# Nanobody variants against a DUF465 protein

The starting design is a nanobody that lays its CDR3 and a framework face against the helices of a DUF465 domain-containing protein from Nitrososphaerota. All structures and outcomes here are computed, not measured.

Target: MADLPKNFPEYLIMYKTLNNKIHELKEKENDMEDKKIIEENQLKIKTYQMEINRIKALFPEKFFDEKF

Starting design: DVQLVESGGGLVQPGGSLRLSCAASGFSISEYWLGWFRQAPGKEREFIGAISRTGRKTWYAYSEKGRFTISRDNSKNTLYLQMNSLRPEDTAVYYCAAFDFSSDGRDLTQYWGQGTLVTVSS

Predicted starting complex, target first:
């Protein structure tokens, strides 16, 4: 049997928060003209995506899949 | 409007068994991941186990090691926890919870019950 992390509910909140941060940055990117600022925001998105992947790795495989 | 209500707690002897129920109202449990948690005096809330929306997958905290069984009955809109081989260390308030995630992960719905006390003592 696979375990779930001790702070399971808190990780769900972090997962939601990180997905919202990525969404907000992608929405803002349509209005940006400065290439340096665009590149900085894309690095933030990548960083948030990495953290999302770390959270998902604490959970059983496919736990976050909608149909699962 | 939305409510989860645990029941079935009480005093039980070591080695005994107890079946907890978690009745949902205001929503259908069929759309939700369901879980059981407990909190003993002076301790942080501890995850016990979870069951998927379809009931096809269950997950248990390693510490329970086969003593507890989670099940769901969608026709009664109820989640169950069968606890066997109970020990004094299992004394805690037991909570059920329901979770729903959007496909993009931006929306999380959580509902929590108010708890039912289980006391394992001679």
């Amino acid at each position: 049997m696979a375990d779930l992390p001790k702070n399971f509910p808190e990780y769900l909140i972090m997962y939601k928060t990180l997905n919202n941060k990525i969404h907000e940055l992608k929405e803002k990117e349509n209005d940006m003209e400065d290439k340096k600022i665009i590149e900085e925001n894309q690095l933030k998105i990548k960083t948030y995506q990495m953290e999302i992947n770390r959270i998902k790795a604490l959970f059983p495989e496919k736990f976050f899949d909608e149909k699962f | 409007d939305v409510q989860l209500v645990e029941s079935g707690g009480g005093l039980v002897q070591p080695g005994g068994s107890l079946r907890l129920s978690c009745a949902a109202s205001g929503f259908s449990i069929s759309e939700y991941w369901l879980g059981w948690f407990r909190q003993a005096p002076g301790k942080e809330r501890e995850f016990i186990g979870a069951i998927s929306r379809t009931g096809r997958k269950t997950w248990y905290a390693y510490s329970e090691k086969g003593r507890f069984t989670i099940s769901r009955d969608n026709s009664k809109n109820t989640l169950y926890l069968q606890m066997n081989s109970l020990r004094p260390e299992d004394t805690a308030v037991y909570y059920c919870a329901a979770f729903d995630f959007s496909s993009d992960g931006r929306d999380l719905t959580q509902y929590w019950g108010q708890g039912t006390l289980v006391t394992v003592s001679s």

Numbering is sequential along each chain. Binder F37, F47, F99 and W112 cover a hydrophobic patch formed by target L4, F8, P9 and L12. Binder R106 and L108 lie further along the target's helix, while binder W33 and W59 meet target F68. Binder E44 forms a salt bridge with target K6.

## Variant 1

Binder F101 rests on target L12 and F63, while binder R106 lies against target N19 and hydrogen-bonds to N20 and H23. What follows from F101->S with R106->S?

The variant is predicted to bind far more weakly, with no reliable pose. Serine is probably too short to replace these side chains, though the two effects cannot be separated.

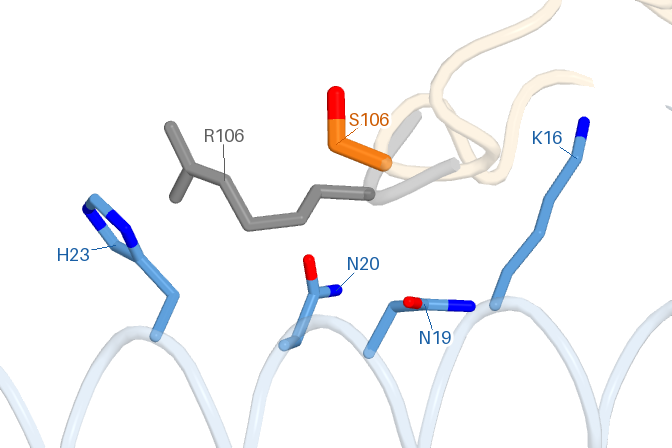
R106->S, with the old side chain gray, the new one orange, and target K16, N19, N20 and H23 blue. Only one of the repeated predictions is pictured each time, with dashes for its possible hydrogen bonds; the description keeps to bonds found in a majority of the models.

## Variant 2

Binder F99, in CDR3, sits against target F8 and L12. How does F99->L fare?

This change is predicted to be very damaging, and the binder's placement becomes uncertain. Leucine is also hydrophobic, so the ring's size and flat shape probably matter.

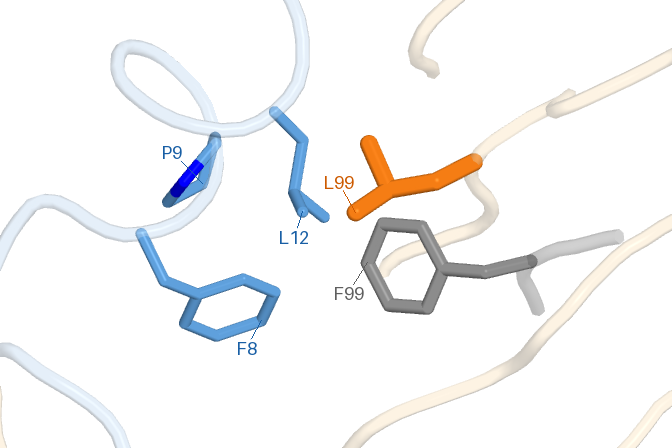
F99->L beside target F8, P9 and L12.

## Variant 3

Binder S52 in CDR2 grazes target F68, and binder D104 in CDR3 grazes target N19. What do S52->L and D104->G do?

Predicted binding is much weaker, and no dependable pose emerges. Such faint contacts do not explain this, although leucine might crowd its neighbours or glycine loosen the loop.

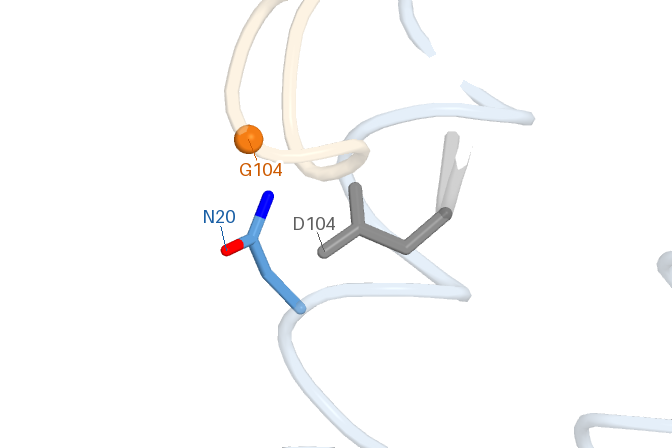
D104->G near target N20, with the variant laid onto the earlier design's pose.

## Variant 4

In CDR2, binder A50 just reaches target L4, and binder R53 hydrogen-bonds to the backbone of target E66. What about A50->F with R53->I?

The pair is predicted to be harmful, and leaves the pose unsettled. The added ring may lack room, and isoleucine's side chain cannot make arginine's hydrogen bond. Either could be responsible.

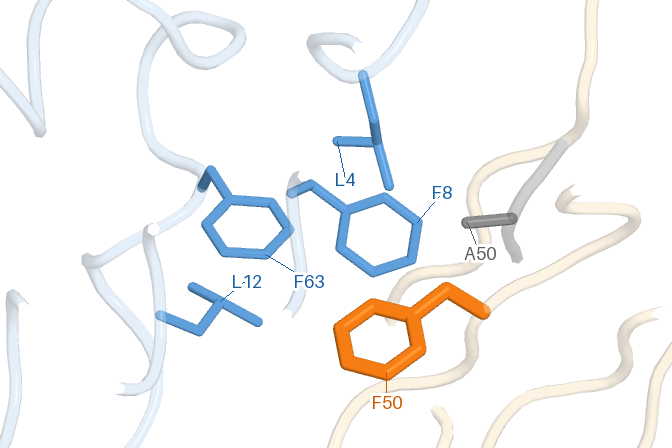
A50->F among target L4, F8, L12 and F63.

## Variant 5

Binder K57 in CDR2 leans on target F68, and binder F99 on target F8 and L12. How do K57->R and F99->I affect the design?

It is predicted to bind far more weakly, without a trustworthy pose. Given variant 2, losing the ring is the likelier cause, though arginine may contribute.

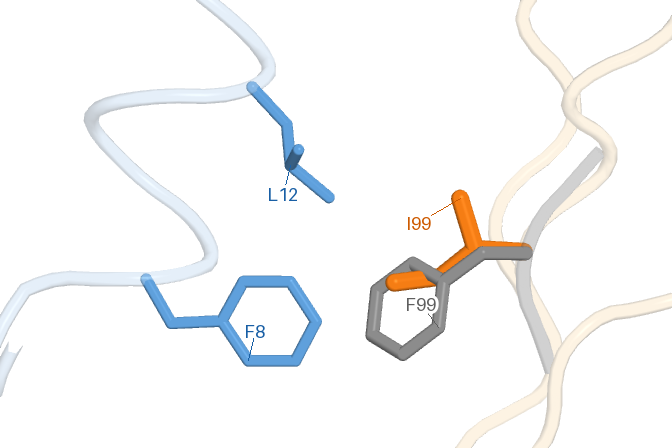
F99->I near target F8 and L12, with the variant laid onto the earlier design's pose.

## Variant 6

Binder L108, in CDR3, nestles against target L12, I13 and K16. What does L108->W do?

It is predicted to be highly damaging, with no convincing placement. Tryptophan is probably too bulky for this spot on the helix. The starting design remains the best design so far.

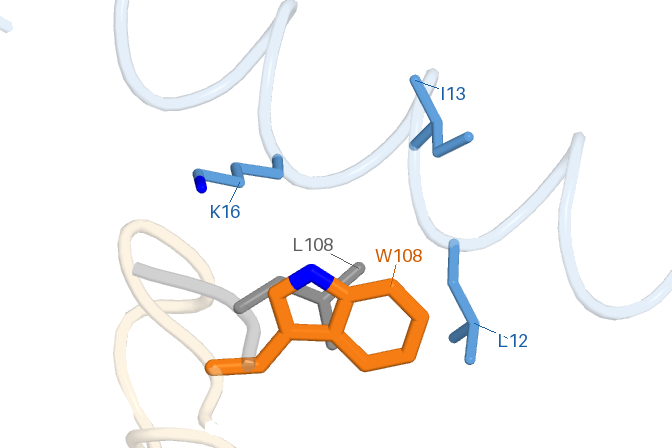
L108->W beside target L12, I13 and K16.

## Variant 7

Binder W33, in CDR1, presses against target F63 and F68. What does W33->L do?

The variant is predicted to bind more tightly and becomes the best design so far. Binder L33 only brushes target F8 and F63, but binder W59 now reaches target F63, and binder F99 reaches target P9. A smaller residue may let its neighbours settle closer.

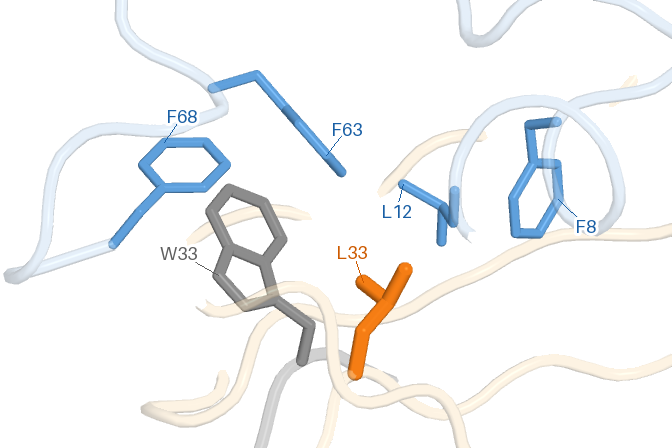
W33->L among target F8, L12, F63 and F68.

## Variant 8

Binder F99 now covers target F8, P9 and L12, while binder S103, also in CDR3, skims target Y15. What comes of F99->I with S103->P?

Predicted binding is weaker. Binder I99 keeps target F8 and P9 but loses L12, and the proline lightly touches target Y15 and F64. Polar contacts gained with target K6 and K16 apparently do not compensate. The missing ring is again a plausible cause, though proline may also constrain the loop.

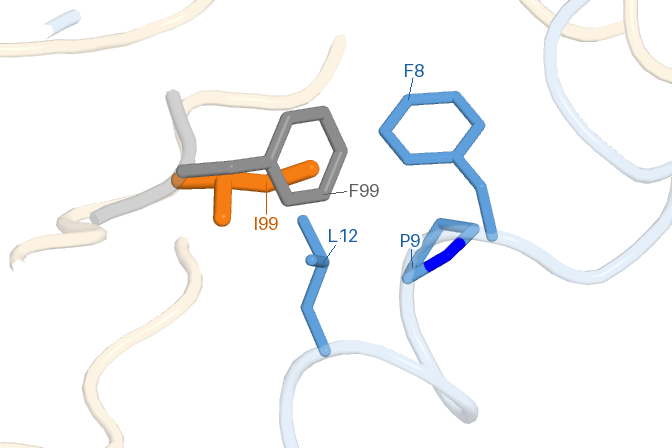
F99->I beside target F8, P9 and L12.

## Variant 9

In CDR3, binder S102 has no steady target contact, and binder G105 now grazes target K16. How do S102->V and G105->N fare?

Together they are predicted to be harmful. The valine brushes target K16 and E66, the asparagine brushes target N20, and binder F101 and S103 gain contacts with target K16. These contacts do not explain the decline; the loop may prefer glycine's flexibility.

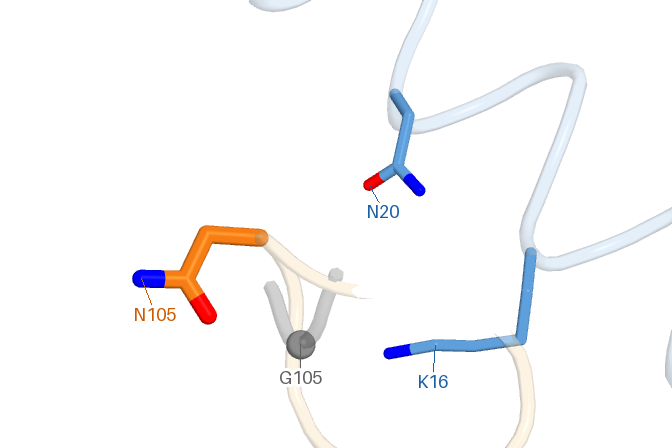
G105->N near target K16 and N20.

## Variant 10

Binder W59 in CDR2 spans target D3, L4, P60, F63 and F68, while binder D100 in CDR3 has no lasting target partner. What follows from W59->Y with D100->L?

The pair is predicted to be advantageous, and both changes are kept. The tyrosine retains target L4 and P60, and the leucine grazes target F68. Binder L33 and F101 gain packing against target F68, the latter also against target K16. Removing a charge near that aromatic ring may help, though this variant isolates neither change.

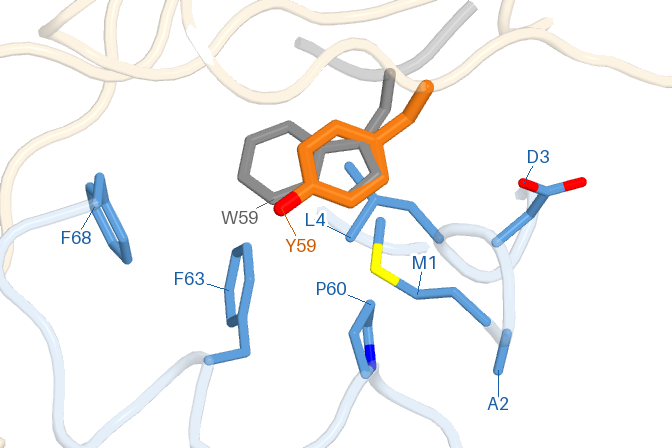
W59->Y among target D3, L4, P60, F63 and F68.

## Variant 11

Binder S52 lightly touches target F68, and binder Q110, in CDR3, just reaches target I13. What about S52->N with Q110->I?

Predicted binding is tighter, so both carry forward. The asparagine still only grazes target F68, whereas the isoleucine sits firmly on target I13. Binder Y59 also gains target A2. The hydrophobic pairing of isoleucines is a plausible reason, though it is not tested alone.

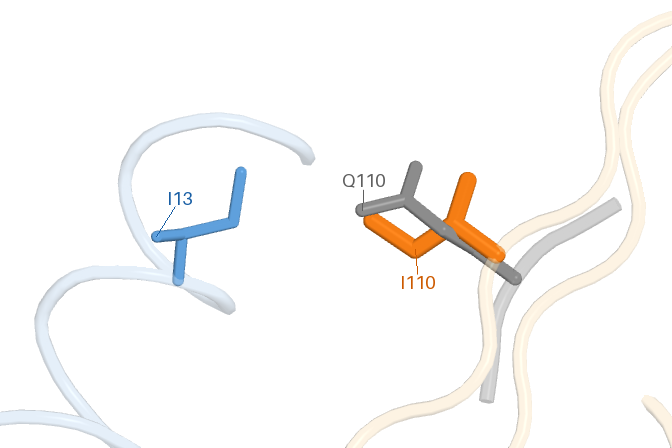
Q110->I beside target I13.

## Variant 12

Binder F101 now contacts target L12, Y15, K16, F64 and F68. How does F101->M fare?

The change is predicted to be helpful and joins the best design so far. Methionine keeps target L12, Y15 and F68, adding a backbone-to-backbone hydrogen bond with the last. Binder Y60 gains a hydrogen bond to target D3, while binder R53 loses target K67 and F68. The flexible side chain may let the target's tail settle against CDR3.

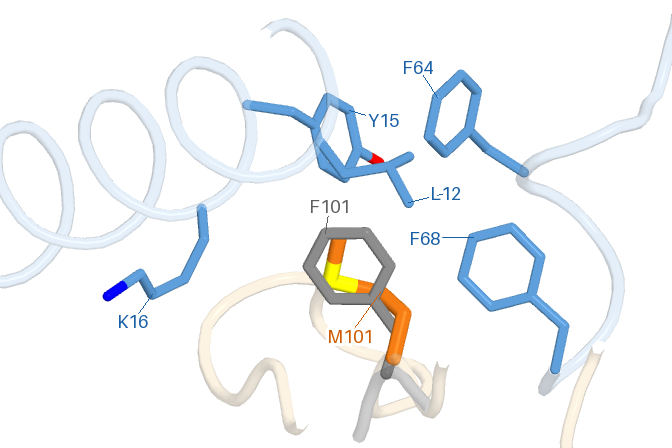
F101->M among target L12, Y15, K16, F64 and F68.

## Variant 13

Binder Y59 lies against target D3, L4, P60 and F63. What does Y59->W do?

It is predicted to be tolerated, with no clear gain, so tyrosine stays. Tryptophan keeps these partners except target P60, and binder Y60 loses a hydrogen bond to target D3. Either ring seems adequate, which suggests that D100->L drives the gain in variant 10, although the surroundings have since changed.

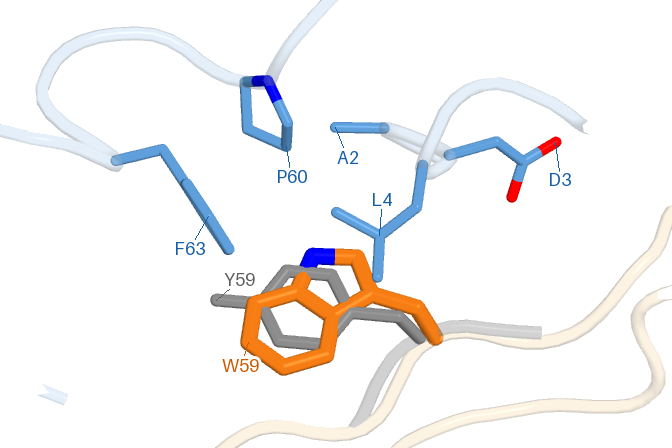
Y59->W among target A2, D3, L4, P60 and F63.

## Variant 14

In CDR3, binder D107 skims target K16, and binder L108 rests on target L12, I13 and K16. What comes of D107->I with L108->G?

The variant is predicted to bind far more weakly and has no reliable pose. Glycine probably removes a hydrophobic anchor, though the isoleucine may share the blame.

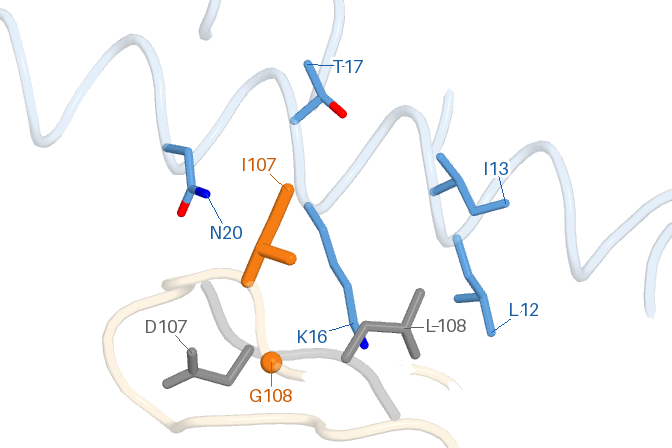
L108->G and D107->I beside target L12, I13, K16, T17 and N20.

## Variant 15

Binder E31, in CDR1, brushes target K67 and F68, and binder I110 sits on target I13. How do E31->A and I110->L fare?

They are predicted to be harmless but bring no gain, and neither is kept. The alanine grazes target F68, and the leucine only just reaches target I13. Close packing at binder position 110 may therefore be dispensable.

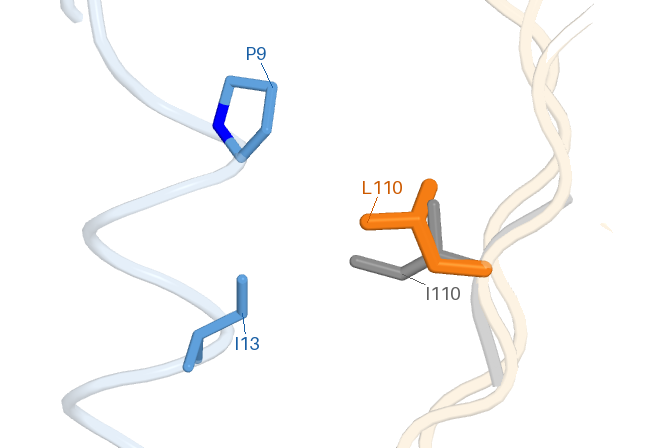
I110->L near target P9 and I13.

## Variant 16

Binder E31 still lightly touches target K67 and F68. What does E31->H do?

Predicted binding is about the same, so glutamate stays. The histidine skims target F68, which binder F99 now also contacts. Binder position 31 seems too peripheral to matter much.

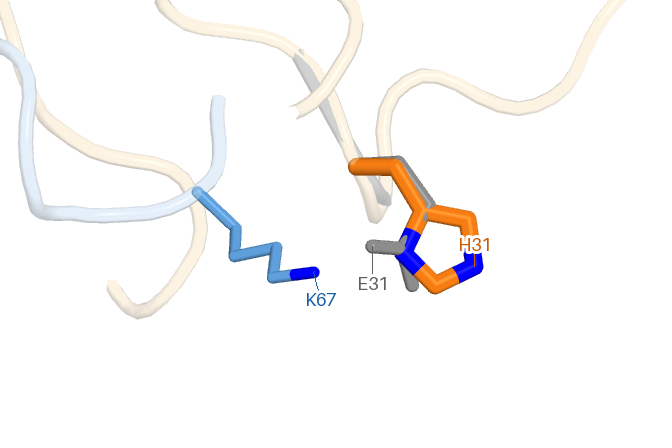
E31->H near target K67.

## What the target wants

The overall best is variant 12, carrying W33->L, S52->N, W59->Y, D100->L, F101->M and Q110->I. It is predicted to bind far more tightly than the start, with a confidently modelled interface.

Final design: DVQLVESGGGLVQPGGSLRLSCAASGFSISEYLLGWFRQAPGKEREFIGAINRTGRKTYYAYSEKGRFTISRDNSKNTLYLQMNSLRPEDTAVYYCAAFLMSSDGRDLTIYWGQGTLVTVSS

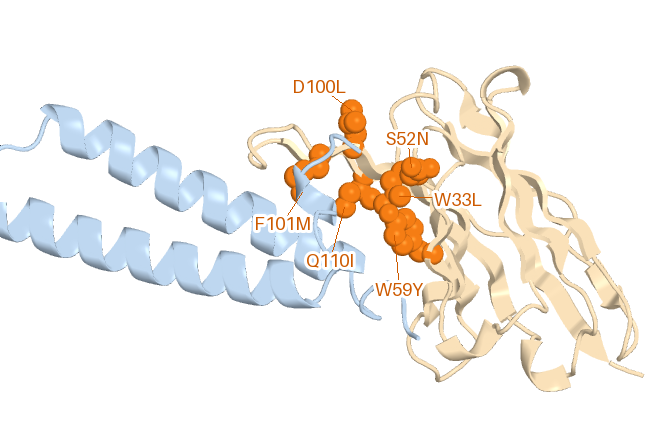
The final complex, with the target pale blue, the binder pale orange, and side chains that differ from the start as orange spheres.

The predictions favor a closely fitted hydrophobic surface. Binder F99 supplies a ring over target F8, P9 and L12, supported by framework F37, F47 and W112. Binder L108 supplies a medium-sized side chain against target L12, I13 and K16.

Around target F68, they favor leucine over tryptophan at binder position 33, methionine over phenylalanine at 101, and probably leucine over aspartate at 100. Binder position 59 accepts tyrosine or tryptophan, 110 appears to accept isoleucine or leucine, and 31 is permissive. Polar contacts complete the modelled interface: binder E44 and R45 pair with target K6 and E10, binder Y60 hydrogen-bonds to target D3, and binder G105 and R106 hold target N19, N20 and H23.

The predictions argue against an aliphatic residue at binder position 99 or tryptophan at 108. Less certainly, since these come from paired changes, they also disfavor cutting binder positions 101, 106 or 108 down to very small residues.